# Fitting a Two-Helix Face to a DUF4145 Domain

The target is a DUF4145 domain-containing protein from Gammaproteobacteria; DUF stands for "domain of unknown function". The binder is an 88-residue minibinder. Structures and outcomes alike are computed, not measured: each effect is inferred by comparing how a prediction model rates the interface before and after a change. Whether any of these designs really binds is unknown.

Target sequence: MRPKDLILSNYNNMVNIFHQESDRGAAVLAGSYVENLLGSYLIYCMKDKSVEEKVFSSNGPLSTFSQRIDIAQAFGYIDKKSAKRLDLIRKIRNHFAHHPFDASFDDSPVKDWASNLSSLLDWKDEHKIISDAMTPRISYLVNCGYFCAITHVKMAGVDL

Starting binder sequence: EVEKVIKFIQENEKKGKLKLISKLLQFIYKQIRENKDNPDEVLDFAAKIIKAIKNPKLKEVILNLAQGLVIYLLDEEYADKLEELVNS

A model of the two together, with the target as the first chain:
């Protein structure tokens, strides 16, 4: 998927698709969208784009979701909190991909990873965290959308 | 209340935009939780604060995130209504 194919309006249209999907469908589709967008963001950040094909190839240093997260964090393109959010998204997506019949947002380990995602939002009423009231599925999808929105703003040249 | 959030937008829109996005989502999420039985009140609140955003890229992002919250936490029918209110 090319960077120009990942615009904010496309993600918004996919929100309805994610909402209507099975747990597995939502987890894999939204998580893969995030993985591809992180790849597009890394291309946006690259000073020498002539190596794009090489570094994203199946044996390249940016071929996997975890590699993209680690490199983006190491070079300061994402902060530590964003890296943790992405790593939790990656774990949930990979769990559903490897357990096509038994995975559920309501079961460990997915439930636990989604709880950590709710905590990362850190939405409060005064001093009380209120984001922890989300279901695991909603927590995952909201965190995917949050990353996508922040990243599209950055790729649009808006200084955050 | 709406007036305090609008003042917050006016004071912070040109500074820490990441914190602005997170805080506005926090306020909208709180409204959804407190007013689940009155979605029109949630939409009025969200539309007013989104309309107060002057930066068009930031407004688009906040609207899209708010629509996601509305779809996931209320009902998909209210997402189009929110956009109509913001563009009215």
């Amino acid at each position: 998927m090319r960077p120009k194919d990942l615009i904010l309006s496309n993600y918004n249209n996919m929100v309805n698709i994610f909402h209507q999907e099975s747990d597995r469908g939502a987890a894999v589709l939204a998580g893969s969208y995030v993985e591809n967008l992180l790849g597009s963001y890394l291309i946006y950040c690259m000073k020498d784009k002539s190596v794009e094909e090489k570094v994203f190839s199946s044996n390249g240093p940016l071929s996997t979701f975890s590699q993209r997260i680690d490199i983006a964090q190491a070079f300061g393109y994402i902060d530590k909190k964003s890296a943790k959010r992405l790593d939790l998204i990656r774990k949930i997506r990979n769990h559903f991909a490897h357990h096509p019949f038994d995975a559920s947002f309501d079961d460990s380990p997915v439930k636990d990873w989604a709880s950590n995602l709710s905590s990362l939002l850190d939405w409060k009423d005064e001093h009380k965290i209120i984001s922890d009231a989300m279901t695991p599925r909603i927590s995952y999808l909201v965190n995917c959308g949050y990353f996508c929105a922040i990243t599209h703003v950055k790729m649009a040249g808006v200084d955050l | 209340e709406v007036e305090k959030v609008i003042k917050f937008i006016q004071e912070n829109e040109k500074k820490g935009k990441l914190k602005l996005i997170s805080k506005l989502l926090q306020f909208i999420y709180k409204q959804i939780r407190e007013n689940k039985d009155n979605p029109d009140e949630v939409l009025d609140f969200a539309a007013k604060i989104i309309k107060a955003i002057k930066n068009p890229k930031l407004k688009e992002v906040i609207l899209n995130l708010a629509q996601g919250l509305v779809i996931y936490l209320l009902d998909e029918e209210y997402a189009d209504k929110l956009e109509e209110l913001v563009n009215s």

The target's site is mostly helical. One stretch runs from Leu8 to Gln20, another from Ile129 to Ala156, and loop residues such as Trp123 and Val158 sit at the margins. Much of it is greasy, with polar and charged residues mixed in. The starting binder meets it mainly with its helices 2 and 4. Each candidate below is built on the current lead, the best design so far, and replaces it only if predicted to be better.

## Helix 4 and the Trp123 side of helix 2

Is E60Q + L69M, a pair of substitutions on binder helix 4, a neutral change as far as binding goes?

Result: No, it's predicted to be detrimental, so the start remains the current lead. Gln60 stays against the target's Leu8, as Glu60 did. Leu69 packs on the target's Trp123 and Val142, while Met69 keeps only Trp123. The binder's Tyr72 also loses Val142. Weaker packing around Val142 may be the reason, though the pair can't be separated.

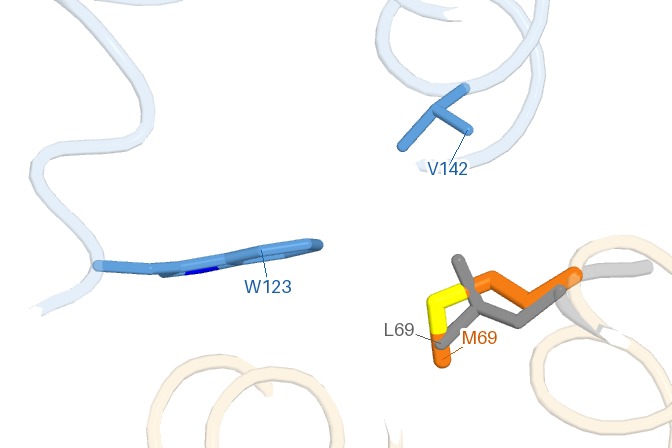
L69M beside the target's Trp123 and Val142, with the old side chain in gray, the new one in orange and the target in blue. In every panel, a dashed line is a polar contact in that particular model; some don't hold up in repeat predictions, and the text doesn't count them.

What is the expected binding outcome of L25Q + Q26K on binder helix 2?

Result: Probably improved binding, and both substitutions are carried forward. Leu25 packs on the target's Trp123 and Tyr146; Gln25 keeps only Trp123. Lys26 keeps the packing on Trp123 and the hydrogen bond to the backbone of Lys124, but no longer packs on Lys124. Nearby, the binder's Leu18 gains Lys154, and Ile21 gains Tyr146 and Val153. That added greasy packing plausibly outweighs what is lost.

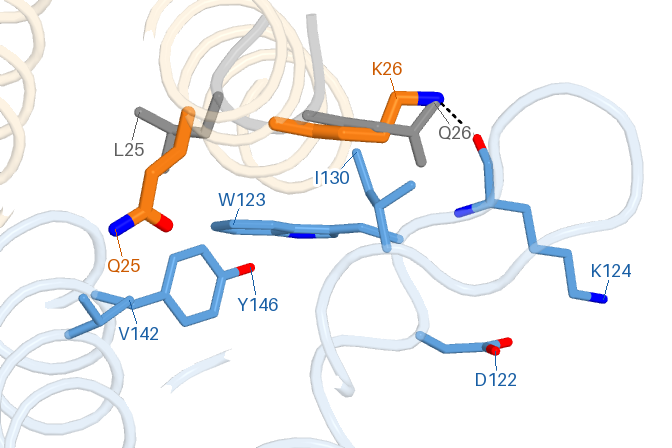
L25Q and Q26K near the target's Trp123, Lys124 and Tyr146.

Would Y29M + N55L strengthen how the binder grips the target?

Result: No, it is predicted to weaken the grip, and the current lead stays. Tyr29, on helix 2, packs on the target's Trp123, Ile130 and Met134 and hydrogen-bonds to the backbone of Ile130. Met29 keeps the packing but not the bond. Asn55, in a loop, only grazes Val158, and Leu55 finds no steady contact. Losing the aromatic ring at position 29 is a likely cause.

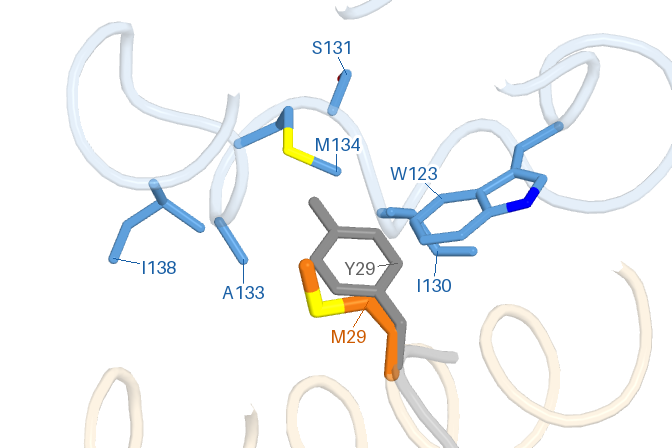
Y29M among the target's Trp123, Ile130 and Met134.

## The polar rim

Is K17E + R33E + Q67M a neutral change as far as binding goes?

Result: Yes, it's predicted to be neutral, and the current lead is kept. Lys17 packs on the target's Val158 and Leu160 and hydrogen-bonds to the backbone of Asp159; Glu17 just brushes Leu160. Arg33 and Gln67 hydrogen-bond to the backbone of Ile130 and to Asn12, and their replacements hold nothing steadily. Meanwhile, the binder's Ser22 gains a hydrogen bond to Trp123, and Leu58 packs on Leu160. Such gains may offset the losses.

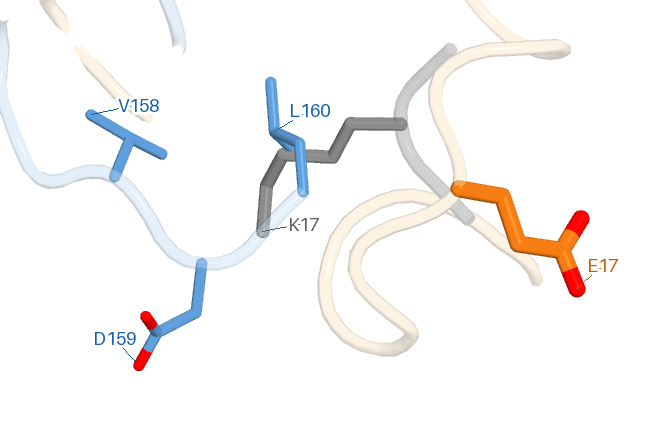
K17E near the target's Val158, Asp159 and Leu160.

## Val61, Leu65 and their neighbors

What is the expected binding outcome of V61L + L65Y on binder helix 4?

Result: Probably much diminished binding; the current lead stands. Val61 packs on the target's Ala149 and Val153, and Leu65 on Gly145 and Ala149. The model can't place either new side chain reliably, so no new contacts can be read. Both replacements are larger, and crowding against the small Gly145 and Ala149 is a reasonable inference.

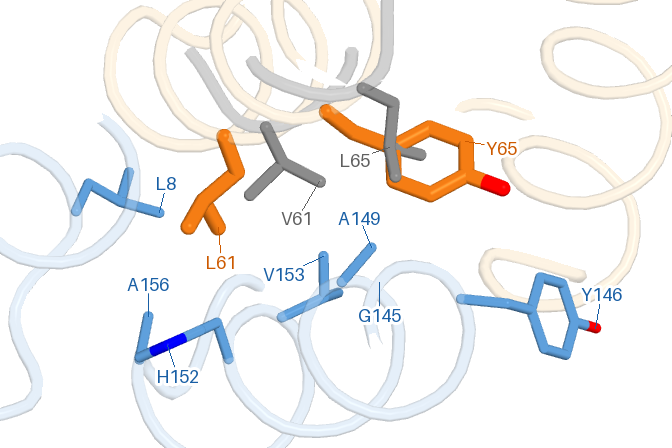
V61L and L65Y facing the target's Gly145, Ala149 and Val153.

Would V61F + Q67H strengthen how the binder grips the target?

Result: No, the grip is predicted to be far weaker, and the current lead is unchanged. Phe61 reaches the target's Leu8, His152, Val153 and Ala156 but gives up Ala149. His67 loses Gln67's hydrogen bond to Asn12. Elsewhere, the binder's Leu18 loses Lys154, Ile21 loses Tyr146 and Lys57 loses Ala156. The bulky ring may push the helices out of their best fit.

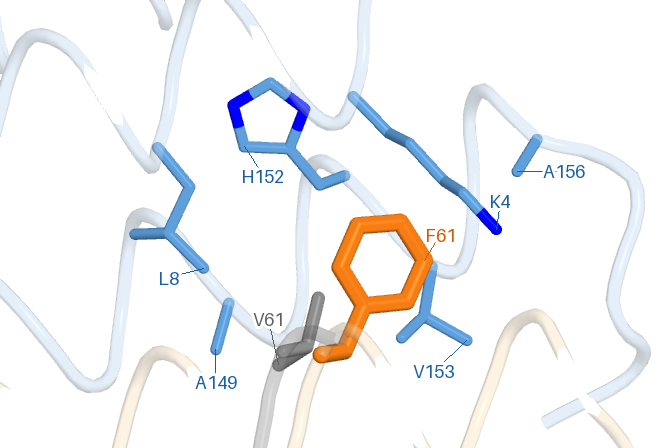
V61F against the target's Leu8, Ala149, His152 and Val153.

Is S22I + E76R a neutral change as far as binding goes?

Result: No, it's predicted to be detrimental, and the current lead holds. On helix 2, Ile22 packs on the target's Tyr146 just as Ser22 does. On helix 5, Glu76 lies loosely near His19 and Gln20, whereas Arg76 packs on Asn16. The binder's Leu18 loses Lys154 and Ile21 loses Val153. Ile22's extra bulk could disturb those neighbors, but the pair leaves this open.

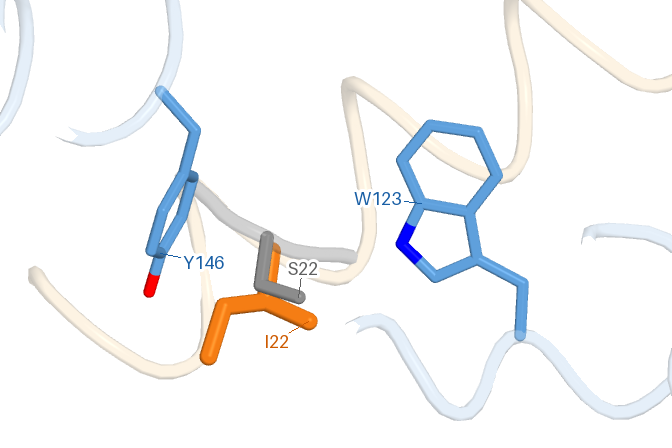
S22I beside the target's Trp123 and Tyr146.

What is the expected binding outcome of K57M + L65V on binder helix 4?

Result: Probably diminished binding, so neither substitution is kept. Met57 holds Lys57's contacts with the target's Ala156 and Val158 and adds His152 and Val153. Val65, by contrast, hardly reaches Gly145 and Ala149, where Leu65 packs firmly. The shorter side chain may leave a gap there, which the extra contacts of Met57 don't make up for.

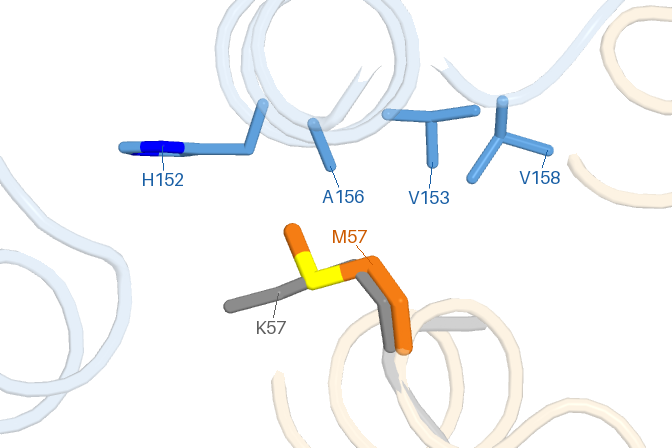
K57M among the target's His152, Val153, Ala156 and Val158.

## The greasy stripe of helix 2

Would L18N + Q25W + K26M strengthen how the binder grips the target?

Result: No, it is predicted to weaken the grip greatly, and the current lead stays. Leu18 packs on the target's Ile150, Lys154 and Leu160; Asn18 keeps only Ile150. Trp25 swaps Trp123 for Val142 and Tyr146. Met26 packs on Leu121, Trp123 and Ile130 but loses the hydrogen bond to the backbone of Lys124. The binder's Tyr29 also lets go of Trp123. Polar Asn18 suits this greasy patch poorly, though the three effects can't be told apart.

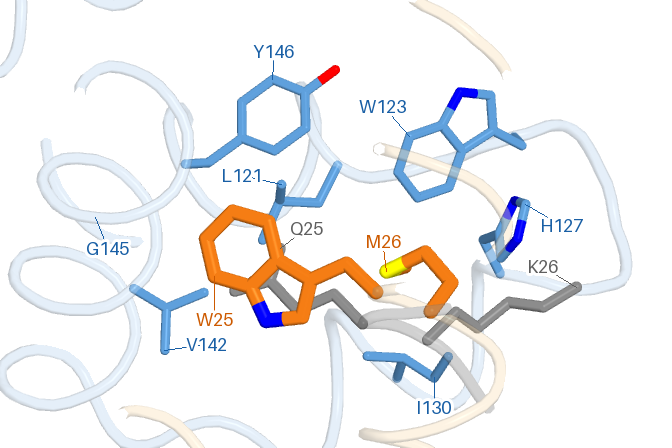
Q25W and K26M around the target's Leu121, Trp123, Val142 and Tyr146.

Is I21Y + Y29E a neutral change as far as binding goes?

Result: No, it's predicted to be strongly detrimental, and the current lead is untouched. Ile21 packs on the target's Tyr146, Ile150 and Val153. Tyr29 packs on Trp123, Ile130 and Met134, with its hydrogen bond to the backbone of Ile130. Neither replacement settles into a dependable position. A negative charge placed among greasy residues at position 29 is a likely problem, and the bulk of Tyr21 may be another.

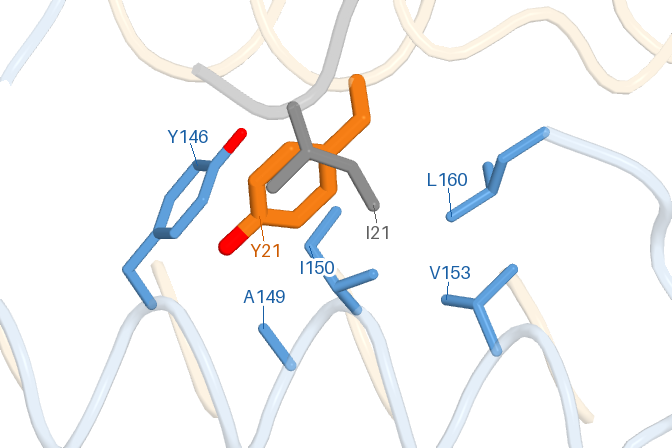
I21Y facing the target's Tyr146, Ile150 and Val153.

## Along helix 4

What is the expected binding outcome of V61Y + L65W?

Result: Probably far weaker binding; the current lead remains. Tyr61 hydrogen-bonds to the backbone of the target's His152 and packs on His152 and Val153, but loses Ala149. Trp65 stays on Gly145 and loses Ala149 as well. Two large rings probably fit badly beside that small alanine, and the new hydrogen bond doesn't compensate.

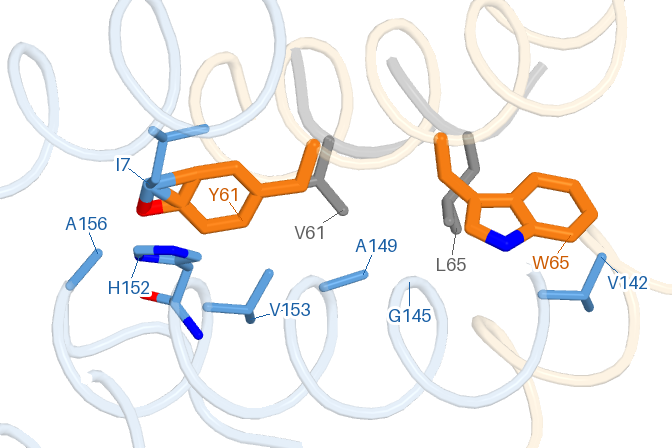
V61Y and L65W near the target's Gly145, Ala149, His152 and Val153.

Would V61S + L69K strengthen how the binder grips the target?

Result: No, the grip is predicted to be much weaker, and nothing is carried forward. Val61 packs on the target's Ala149 and Val153, while Leu69 makes only light contact with Val142. The model is unsure where Ser61 and Lys69 sit. Both substitutions put polar groups where greasy ones had been, which probably costs packing, but the share of each is unknown.

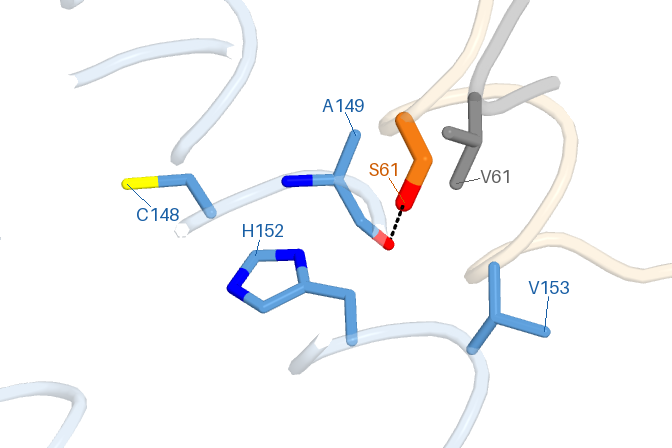
V61S beside the target's Ala149, His152 and Val153.

Is E60T + I71F a neutral change as far as binding goes?

Result: No, it's predicted to be detrimental, and the current lead is kept. Position 60 has no steady contact before or after. Ile71 packs on the target's Val15, Asn16 and His19, and Phe71 loses Val15. There are gains too: the binder's Gln25 hydrogen-bonds to the backbone of Val142, and Leu73 packs on Ile138. The contacts don't fully explain the drop.

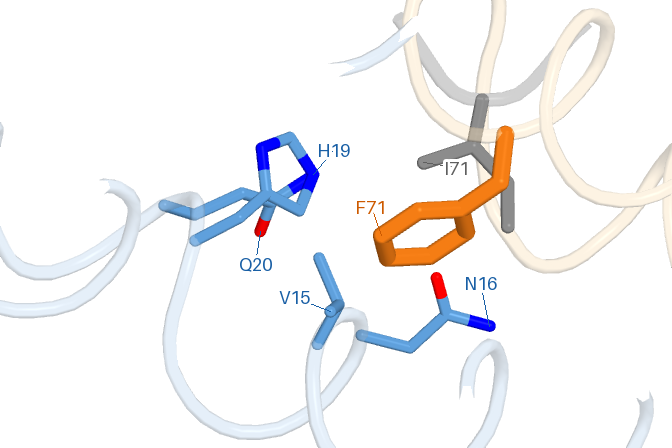
I71F near the target's Val15, Asn16 and His19.

## Both helices together

What is the expected binding outcome of K17R + I21A?

Result: Probably greatly diminished binding, so the current lead stands. Arg17 still packs on the target's Val158 and Leu160 but drops the hydrogen bond to the backbone of Asp159. Ala21 only skims Tyr146 and Ile150 and no longer meets Val153. The small alanine likely leaves a hole in the greasy stripe, although K17R came with it.

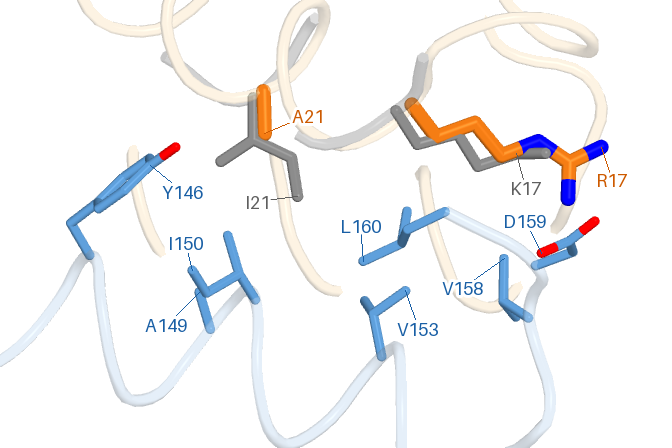
K17R and I21A near the target's Tyr146, Ile150, Val153 and Asp159.

Would L20V + Y29F + Y72E strengthen how the binder grips the target?

Result: Yes, it is predicted to strengthen binding, and all three substitutions join the current lead. Position 20 has no steady contact either way. Phe29 gives up the hydrogen bond to the backbone of the target's Ile130, but keeps Trp123, Ile130 and Met134 and adds Ala133 and Ile138. Tyr72 packs on Val15, His19, Ile138, Leu141 and Val142; Glu72 trades much of that for a hydrogen bond to His19 and a salt bridge with Arg137. The binder's Lys30 loses its salt bridge with Asp125. Opposite charges at Glu72 and Arg137 offer one plausible reason for the gain.

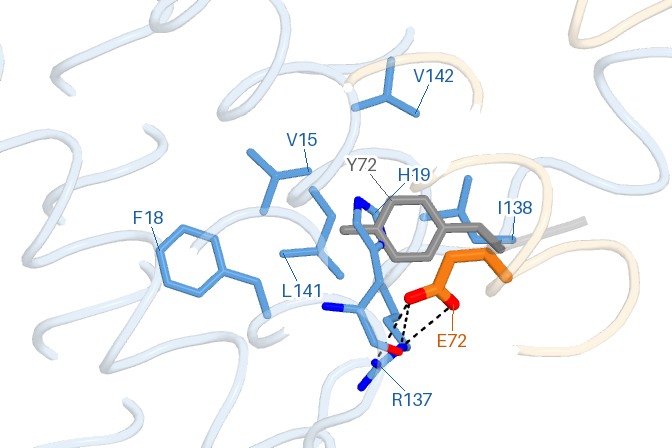
Y72E beside the target's His19, Arg137 and Ile138.

Is K17R + Q25E + K57R a neutral change as far as binding goes?

Result: Yes, it's predicted to be neutral, and the current lead stays as it is. Arg17, like Lys17, scarcely meets the target's Leu160. Glu25 keeps Trp123 but loses Gln25's hydrogen bond to the backbone of Val142. Arg57 holds Ala156 and Val158 and releases Leu8. Arg57 is also long and positively charged, which may be why it substitutes well for lysine.

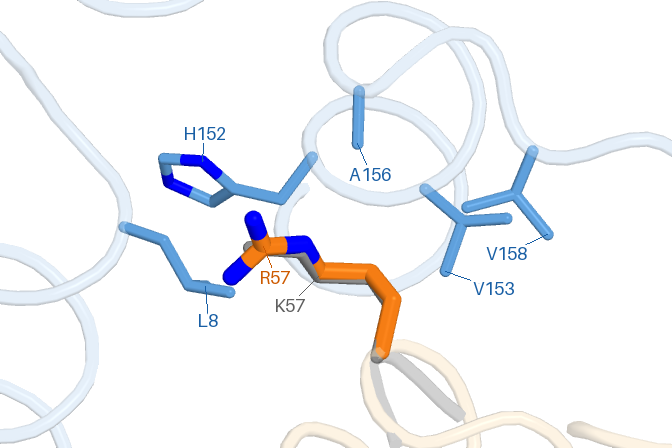
K57R near the target's Leu8, Ala156 and Val158.

What is the expected binding outcome of K57Y + L65Y on helix 4?

Result: Probably diminished binding, and neither substitution is adopted. Tyr57 packs on the target's Val153 and Val158 but loses Leu8 and Ala156. Tyr65 turns to Val142, leaving Gly145 and Ala149. The binder's Ile21 loses Ala149 and Ile150, and Ser22 loses Tyr146. Bulk at position 65 is a likely contributor.

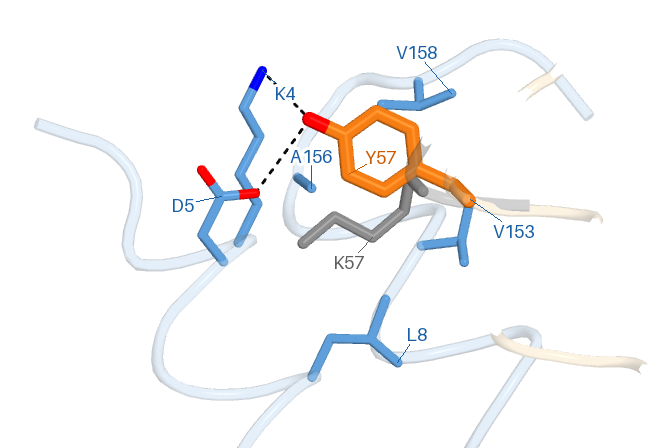
K57Y among the target's Leu8, Val153, Ala156 and Val158.

## The final design

The overall best is the lead carrying L20V, L25Q, Q26K, Y29F and Y72E, predicted to bind better than the start.

Final binder sequence: EVEKVIKFIQENEKKGKLKVISKLQKFIFKQIRENKDNPDEVLDFAAKIIKAIKNPKLKEVILNLAQGLVIELLDEEYADKLEELVNS

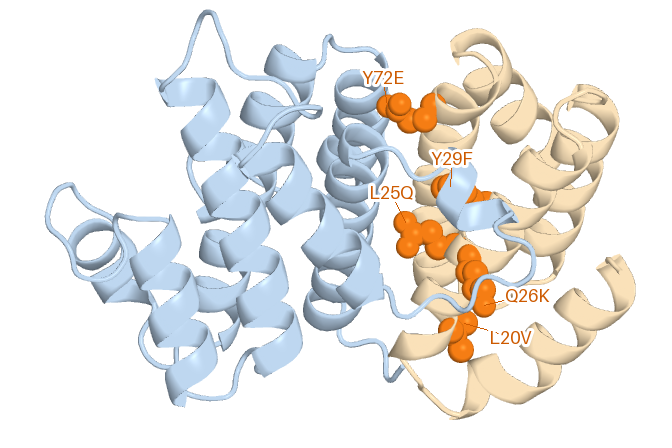
The whole final complex, with the target in pale blue, the binder in pale orange and the side chains that differ from the start as orange spheres.

## What this target wants from a binder

On helix 2, the predictions favor a greasy stripe. Leu18 and Ile21 cover the target's Tyr146, Ala149, Ile150 and Leu160. At position 21, both a larger Tyr and a smaller Ala came with large predicted losses. Position 29 appears to want an aromatic ring beside Trp123 and Ile130: Phe sits in the best design, while Met and Glu appeared in weaker ones. Next to it, Gln25 and Lys26 combine contact with Trp123 and hydrogen bonds to the target's backbone.

On helix 4, the predictions favor keeping Val61 and Leu65 against Gly145, Ala149 and Val153. Every candidate that changed either one fell, whether the new side chain was bigger, smaller or more polar, though always alongside another substitution. Glu72 offers a charge partner for Arg137. Lys or Arg seems to serve at position 57.

The rim looks more forgiving, since changes at positions 17, 33 and 67 were tolerated together. What the predictions advise against is large rings beside Gly145 and Ala149, and polar or charged groups buried in the greasy stripe. All of this is a set of modelled preferences, and since substitutions came in groups, the credit for any single one remains tentative.